Researcher: The target is a SecA DEAD-like N-terminal domain-containing protein from Candidatus Collierbacteria, possibly just one domain of it: MKLSQVSDKIKKLWSQFVSALAKNEINARLKAISTIFPEFRTMLNERMAIDAAAAKADAKERVALLAEIAAIDEKLKGHKDFEEATKLLLAK

The starting binder is a nanobody: QVQLVESGGGVVQAGGSLRLSCAASGSDFRILVMAWYRQAPGNVRRLVAAIEVDAGVTNYEDSVRGRFTISRDNAENTVSLQMNSLKPEDTAIYYCNVIVRNRRTGAYSSSWGQGTQVTVSS

Computed backbone of the complex, before any changes:
């Protein structure tokens, strides 16, 4: 499977996720997410900022930023409500 | 899950050389970075050297630049650290680290080896 094909599936999912957060929307999904996983929004905003910084970084800085992204993703995935929070955000 | 197997540590006299090796195995992941960290007693774990797999770009801590060389085996997911002109200050536990991207979800994760002791006697 080509990396571009895998990236297309994940890129769309991630883009919808980031767009909902970036719009600062007031809706039932974000309220429900905040109840079960209060830090979810803050962690994803931080991840988005670090990802953008990594794209512009030199080689030394980029390795550290990639490690920070990994740490955030591990904390998100390790939270007991991560799967439910993700489903809530991606539901219409 | 990425599995890591480290080898090559030991005891050596100052001025000597050692070569560390780390083999990564697993499925459904793309390796982004392969790296070596070290931790001396009472200190935090610090980056020694890293290689970004796709670009081949290497990165070294200032204190090891010119003495240590990180390299990756093209045919395998194996990273090596050639350590020359060793000093007592290089004494530490050395850890292999990889940063991977999950091919299905795009999530990043980090995996660590068990650590291997390097002791440089004066």
């Amino acid at each position: 499977m080509k990396l571009s094909q895998v990236s297309d599936k994940i890129k769309k999912l991630w883009s919808q996720f980031v767009s909902a957060l970036a719009k600062n929307e007031i809706n039932a999904r974000l309220k429900a997410i905040s109840t079960i996983f209060p830090e979810f929004r803050t962690m994803l905003n931080e991840r988005m900022a670090i990802d953008a910084a990594a794209a512009k970084a030199d080689a030394k800085e980029r390795v550290a930023l990639l490690a920070e992204i990994a740490a955030i993703d591990e904390k998100l995935k390790g939270h007991k409500d991560f799967e439910e929070a993700t489903k809530l955000l991606l539901a219409k | 899950q990425v599995q890591l197997v480290e080898s090559g540590g030991g005891v050596v006299q100052a001025g000597g050389s050692l070569r560390l090796s780390c083999a990564a195995s697993g499925s459904d992941f793309r390796i982004l970075v392969m790296a070596w960290y070290r931790q001396a007693p009472g200190n935090v774990r610090r980056l020694v050297a890293a290689i970004e797999v796709d670009a081949g770009v290497t990165n070294y801590e200032d204190s090891v630049r010119g003495r240590f060389t990180i390299s990756r085996d093209n045919a395998e997911n194996t990273v090596s650290l050639q350590m020359n002109s060793l000093k007592p200050e290089d004494t530490a536990i050395y850890y292999c680290n990889v940063i991977v991207r999950n091919r299905r979800t795009g999530a990043y994760s980090s995996s660590w080896g068990q650590g291997t002791q390097v002791t440089v006697s004066s």

Where does it sit?

Modeller: On a helical surface. The binder's V33 and A50 rest against target V63, and in CDR2, E52 forms a salt bridge with target R62 while N59 lies against target K60. In CDR3, I99 covers target L66 and A67, Y108 covers L66, I69 and A70, and A107 meets D73. The loop's backbone also hydrogen-bonds to target D73 and E74. Numbering is sequential along each chain, not by an antibody scheme. All structures and binding effects here come from computation rather than experiment.

Researcher: Tell me if E52N compromises binding.

Modeller: Yes, predicted binding is severely compromised. E52 pairs its negative charge with target R62, and neutral asparagine, which is also shorter, cannot make that salt bridge. The variant has no reliable placement on the target, which suggests the charge pair helps anchor CDR2.

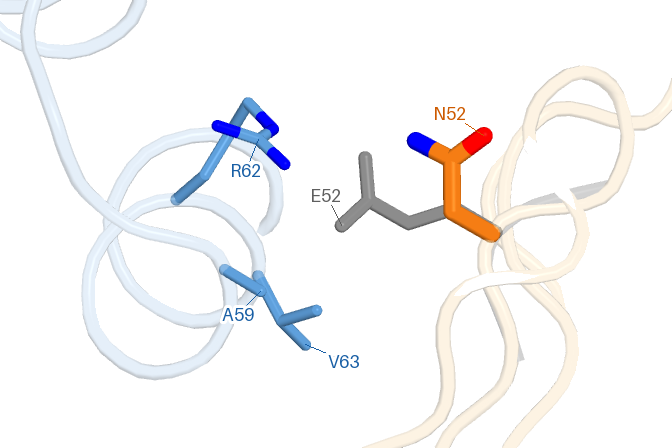
E52N on the earlier design's pose, with the old side chain gray, the new one orange, and target A59, R62 and V63 blue. Dashes in these pictures mark polar contacts in a single prediction; a bond that most other predictions lack is treated as absent in the text.

Researcher: Do N59Y, R101P and R103Q together reduce the binder's affinity for the target?

Modeller: Yes, predicted affinity falls sharply, and no dependable pose emerges. N59 lies against target K60, while the CDR3 arginines 101 and 103 only graze target S7 and L3. Tyrosine may crowd the CDR2 contact, or proline may distort the loop, but the three edits cannot be separated.

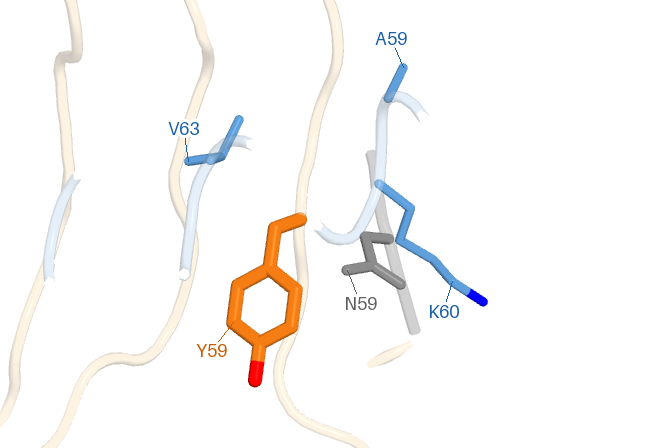
N59Y beside target A59, K60 and V63.

Researcher: Would you be able to tell me whether R101Y damages the interface?

Modeller: Yes, binding is expected to suffer badly, with the binder's position left uncertain. R101 only brushes target S7, so its contacts don't explain the loss. Its charge or flexibility may support the loop in a way an aromatic ring cannot.

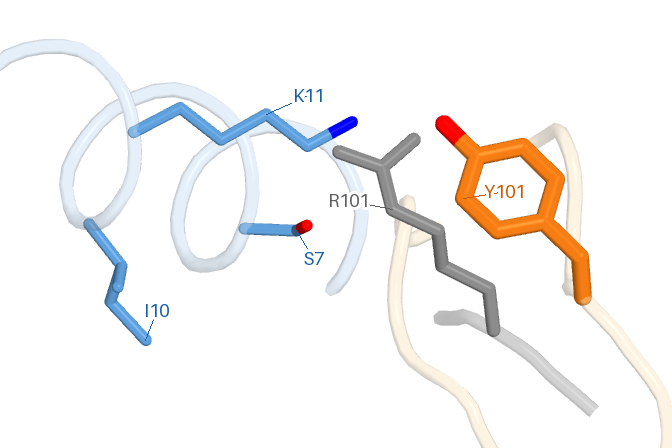
R101Y with target S7, I10 and K11.

Researcher: Does the variant with N59V, R101Y and Y108R enhance binding?

Modeller: No, it greatly reduces modelled binding and yields no trustworthy pose. Y108R puts a charge where a ring covers the nonpolar target residues L66, I69 and A70, and N59V alters the contact with target K60. However, R101Y is already very damaging alone, so the other two cannot be judged from this.

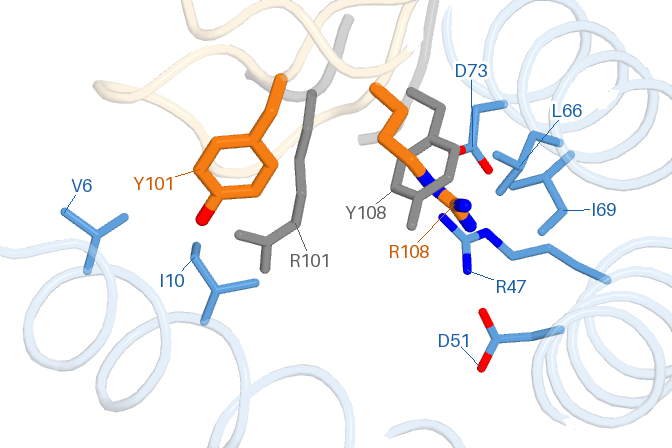
Y108R and R101Y on the earlier design's pose, near target I10, R47, L66, I69 and D73.

Researcher: Could R103W cost the binder some of its grip?

Modeller: No, the predicted grip tightens, and this variant becomes the incumbent. R103 skims target L3, whereas the tryptophan has no lasting target contact at all. The pose shifts, so the benefit may be indirect, perhaps through the shape of CDR3.

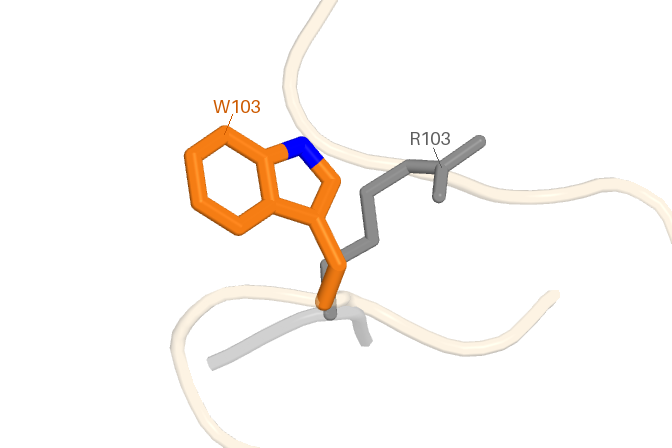
R103W with the old binder laid onto the new pose and no target residue near enough to draw.

Researcher: Is the variant with T58Y, I99V and R104S an improvement or a regression over the incumbent?

Modeller: A large predicted regression, without a settled pose. T58 hardly reaches target A59, and R104 has no stable contact. I99 sits on target L66 and A67, so trimming it to valine could loosen the nonpolar packing, though that edit is not isolated.

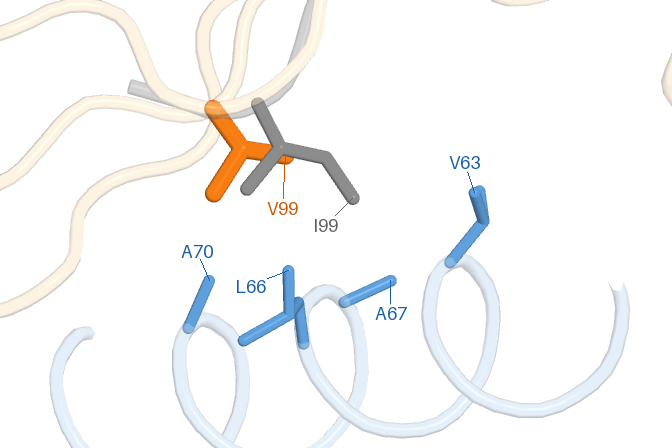
I99V facing target V63, L66, A67 and A70.

Researcher: Tell me if A107L compromises binding.

Modeller: It doesn't; it strengthens predicted binding. Alanine reaches only target D73, while leucine packs against D73, K77 and F82, and the neighbouring Y108 gains a backbone hydrogen bond to target K77. Leucine probably fills spare room between the phenylalanine ring and the lysine's hydrocarbon stem. The incumbent now carries R103W and A107L.

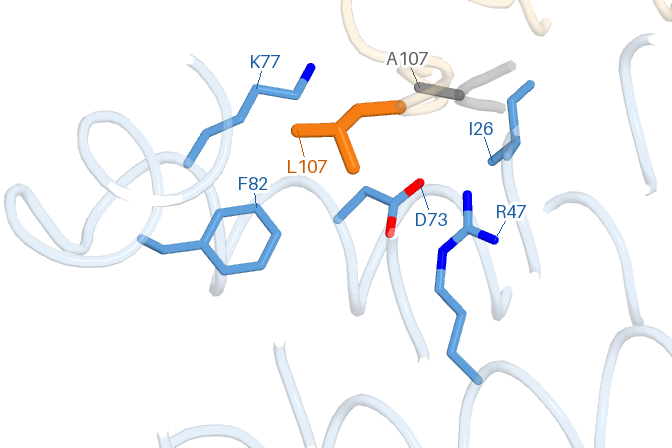
A107L among target I26, R47, D73, K77 and F82.

Researcher: Do E52D, Y108K and S110F reduce affinity?

Modeller: Yes, computed affinity drops steeply, and the binder cannot be placed with confidence. Aspartate keeps the charge of E52 but may be too short for target R62. Lysine removes the ring lying on target I69 and A70, and phenylalanine adds bulk where S110 just brushes A70. Any of them could contribute.

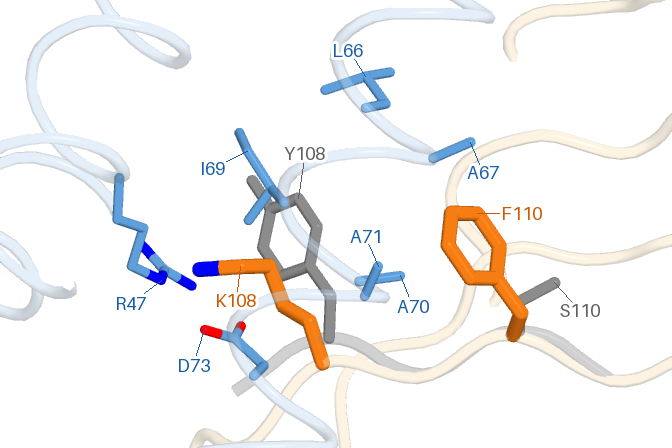
Y108K and S110F on the earlier design's pose, by target L66, I69, A70 and D73.

Researcher: Can you tell me whether A55E, L107V and S109T damage the interface?

Modeller: Yes, predicted binding suffers greatly. E55 makes a salt bridge to target R62 where alanine had no steady contact, but V107 loses target K77 and F82 and scarcely reaches D73. T109 keeps only a faint touch on target A70. The pose shifts: binder L32 and V57 gain packing, while N59 leaves target A59 and Y108 loses its bond to target K77. The new contacts apparently fail to repay the losses.

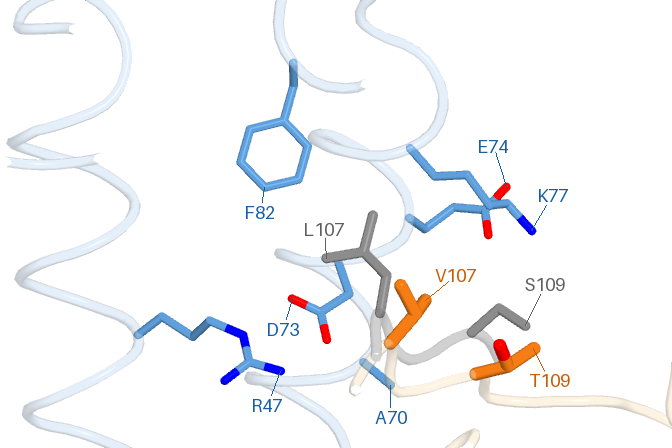
L107V and S109T near target A70, D73, E74, K77 and F82.

Researcher: Does combining G106S, L107I and Y108F enhance binding?

Modeller: No, it reduces predicted binding. S106 retains glycine's backbone hydrogen bond to target R47, and I107 meets the same residues as leucine. F108 adds target L66 and keeps the backbone bond to D73, but loses the one to K77. Such similar contacts leave the cause unclear.

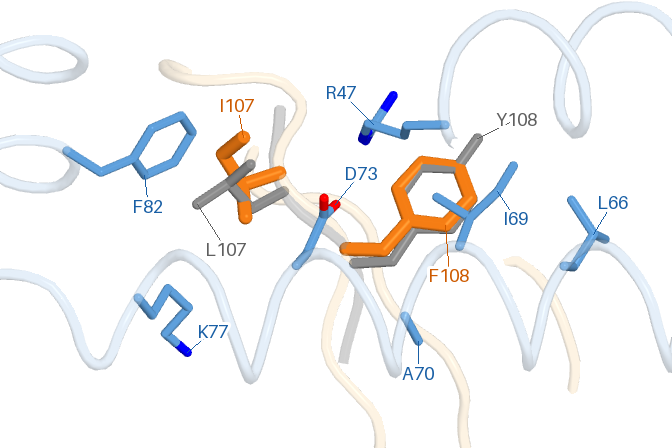
Y108F and L107I against target L66, I69, A70, D73, K77 and F82.

Researcher: Could I99L, L107R and Y108F cost the binder some grip?

Modeller: Yes, the modelled grip loosens drastically, and no credible pose remains. Arginine at 107 would bring a positive charge beside target K77 and F82, where leucine fits. That is a plausible cause, but the residues covering target L66, A67, I69 and A70 change too.

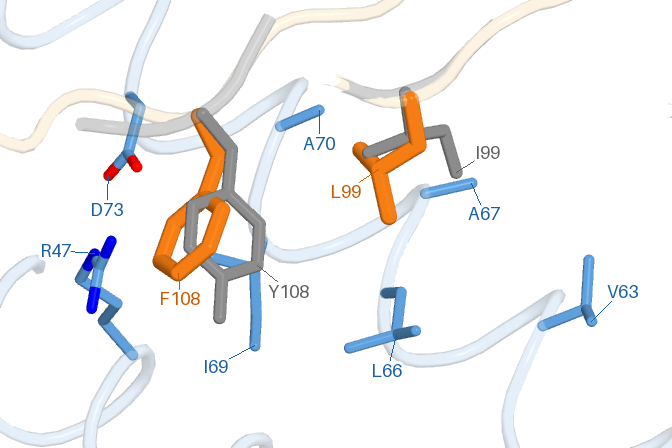
Y108F and I99L on the earlier design's pose, over target L66, A67, I69 and A70.

Researcher: Is the variant with R30V, G106S and Y108F an improvement or a regression?

Modeller: A predicted improvement, and all three edits join the incumbent. In CDR1, R30 grazes target S15, while valine has no regular contact. Position 106 trades its backbone bond to target R47 for packing on I26. F108 keeps target I69, A70 and the backbone bond to D73, though not the one to K77. The binder's framework residue D62 also gains a salt bridge with target K60.

G106S and Y108F lose ground alongside L107I yet gain alongside R30V. So L107I may hurt, R30V may help, or both; no single edit earns the credit.

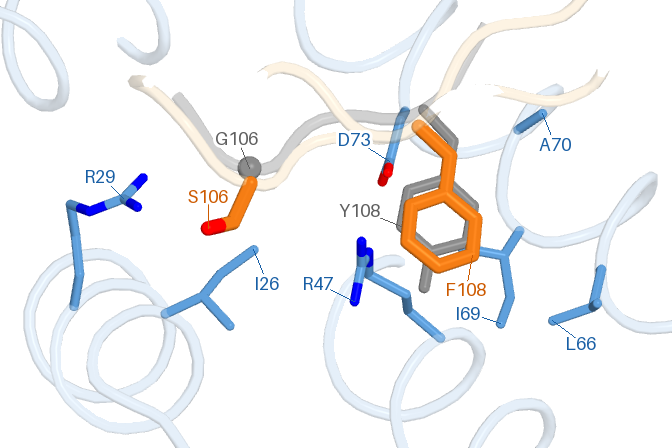
Y108F and G106S with target I26, R29, R47, I69, A70 and D73.

Researcher: Tell me if I99N, F108W and S110T compromise binding.

Modeller: Yes, heavily in the prediction, which finds no convincing pose. Asparagine puts a polar amide where I99 covers target L66 and A67, and tryptophan enlarges the ring on target I69 and A70. Either could disturb this nonpolar patch, and S110T, at the fringe by A70, cannot be excluded.

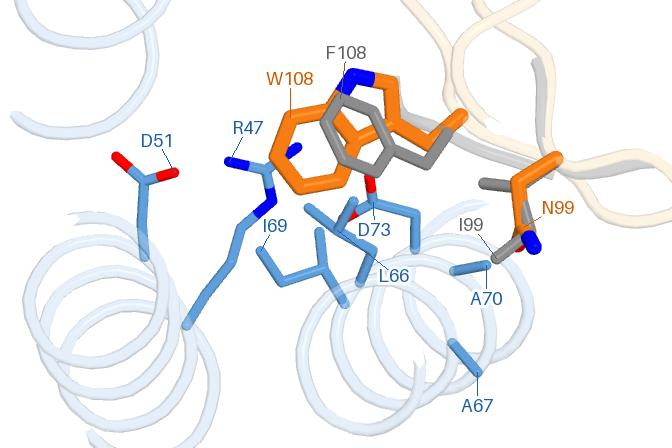
F108W and I99N on the earlier design's pose, beside target L66, A67, I69 and A70.

Researcher: Does L107W reduce affinity?

Modeller: Yes, predicted affinity decreases greatly. Tryptophan keeps leucine's contacts with target D73, K77 and F82 and adds I26 and L76. Yet binder D62 loses its salt bridge to target K60, and binder T105 loses a backbone hydrogen bond to target R29. The big ring may win local contact at the expense of how the whole binder sits.

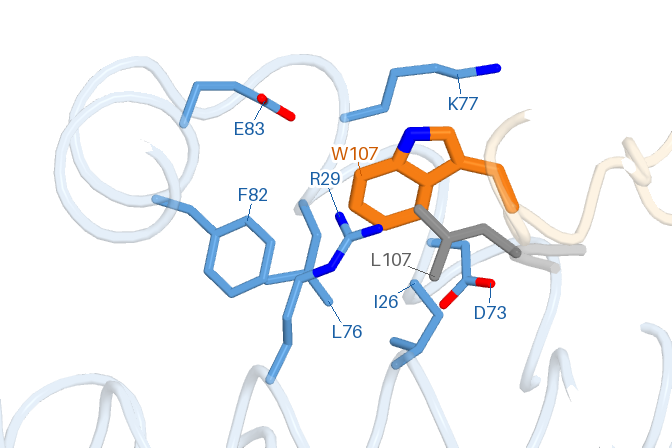
L107W with the old binder laid onto the new pose, among target I26, R29, D73, L76, K77 and F82.

Researcher: Would you be able to tell me whether V57Y damages the interface?

Modeller: Yes, modelled binding suffers. Like valine, tyrosine only skims target A59 and R62, so its extra bulk buys no packing. The bridge from binder D62 to target K60 disappears, perhaps because CDR2 adjusts around the ring.

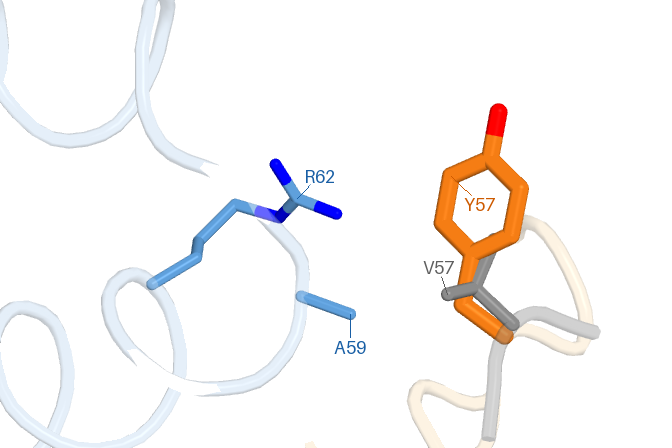
V57Y next to target A59 and R62.

Researcher: Does the variant with R104K, F108I and S109I enhance binding?

Modeller: No, computed binding is much weaker, and the pose shifts. R104 lightly touches target R29 and L90, whereas K104 makes a backbone bond to S15. I108 keeps the ring's partners, and I109 brushes target A70 but no longer K77. Binder S106 and L107 gain target V18 and W14, but E52 loses its packing on target R62, N59 leaves target A59, and the bridge to target K60 breaks. CDR3 seems to find new partners at a cost to the CDR2 side.

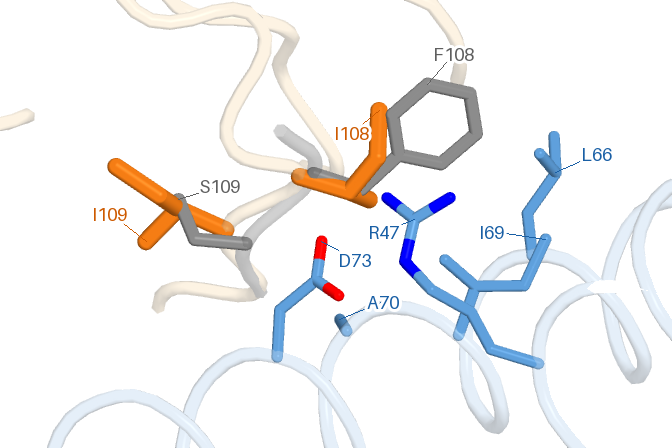
F108I and S109I with the old binder laid onto the new pose, near target L66, I69, A70 and D73.

Researcher: Could S106T cost the binder some grip?

Modeller: Yes, the predicted grip loosens a great deal. Threonine rests on target I26 as serine does, but both the T105 bond to target R29 and the D62 bridge to target K60 vanish. Branching so close to the backbone may disturb the loop's conformation.

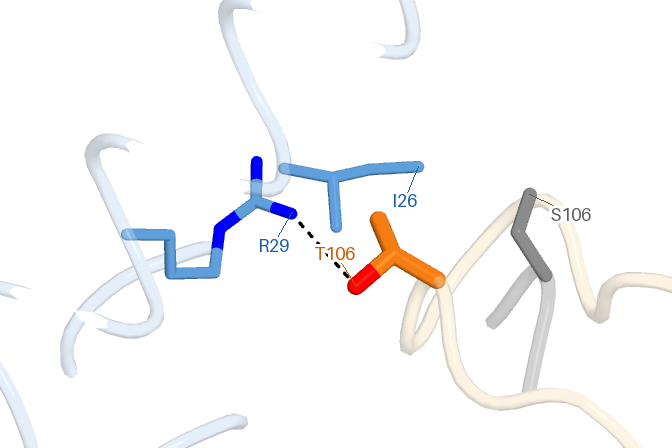
S106T beside target I26 and R29.

Researcher: Is S106R an improvement or a regression?

Modeller: A predicted regression, though a milder one than threonine. Arginine also packs on target I26, and the contacts show no loss to explain the result. Its charge may sit poorly near target R29. Since the larger residue does less harm, size alone cannot account for this position.

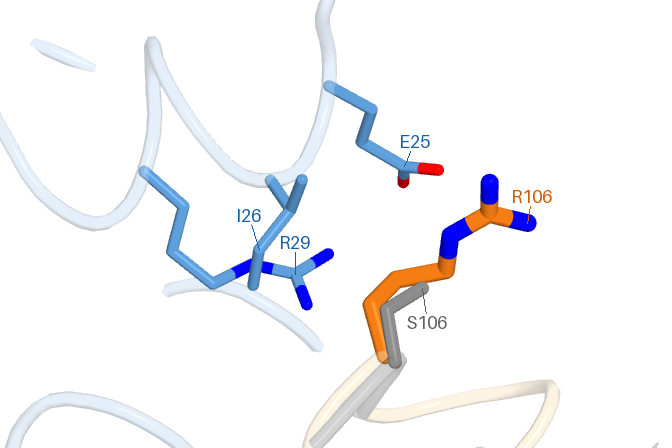
S106R beside target E25, I26 and R29.

Researcher: Tell me if I99L compromises binding.

Modeller: Yes, predicted binding weakens. Leucine still covers target L66 and A67, but binder D62 loses its bridge to target K60. The two side chains are equal in size and both nonpolar, so isoleucine's branching probably seats the binder better.

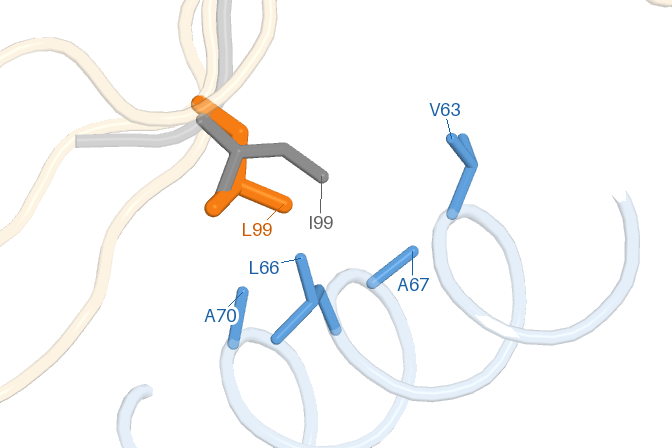
I99L over target V63, L66, A67 and A70.

Researcher: Which design comes out best overall?

Modeller: The incumbent with R30V, R103W, G106S, A107L and Y108F, which has a confidently modelled interface and far better predicted binding than the start: QVQLVESGGGVVQAGGSLRLSCAASGSDFVILVMAWYRQAPGNVRRLVAAIEVDAGVTNYEDSVRGRFTISRDNAENTVSLQMNSLKPEDTAIYYCNVIVRNWRTSLFSSSWGQGTQVTVSS

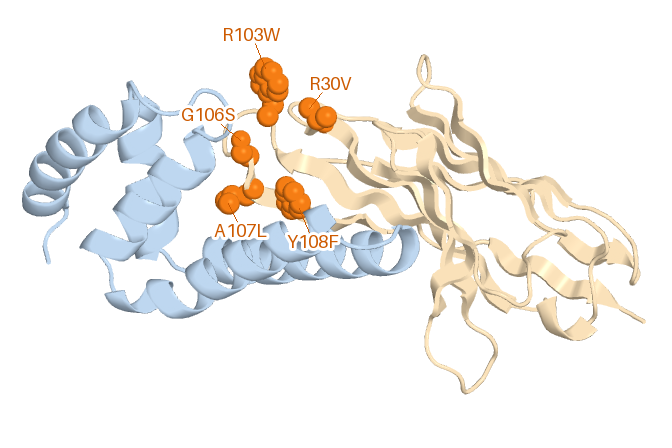
The final complex, with the target pale blue, the binder pale orange and the side chains that differ from the start as orange spheres.

Researcher: What does this target want from a binder?

Modeller: The predictions favor nonpolar side chains of the right shape along its helical face. The binder's V33 and A50 cover target V63, isoleucine at 99 covers L66 and A67, and an aromatic ring at 108, phenylalanine in the best design, covers I69 and A70. Position 107 does best with leucine against target D73, K77 and F82: alanine appears too small and tryptophan too large.

Polar contacts flank that core. On one side, the binder's E52 and D62 supply negative charges for target R62 and K60, with N59 lying on target A59 and K60. On the other, the backbones of T105 and F108 bond to target R29 and D73, and serine suits position 106 beside target I26.

The predictions argue against neutralizing E52, adding tyrosine at 57 or 101, and placing threonine or arginine at 106. Even the conservative I99L carries a cost. Above all, they favor keeping both flanks engaged, since added local contact repeatedly fails to pay when those polar links are lost.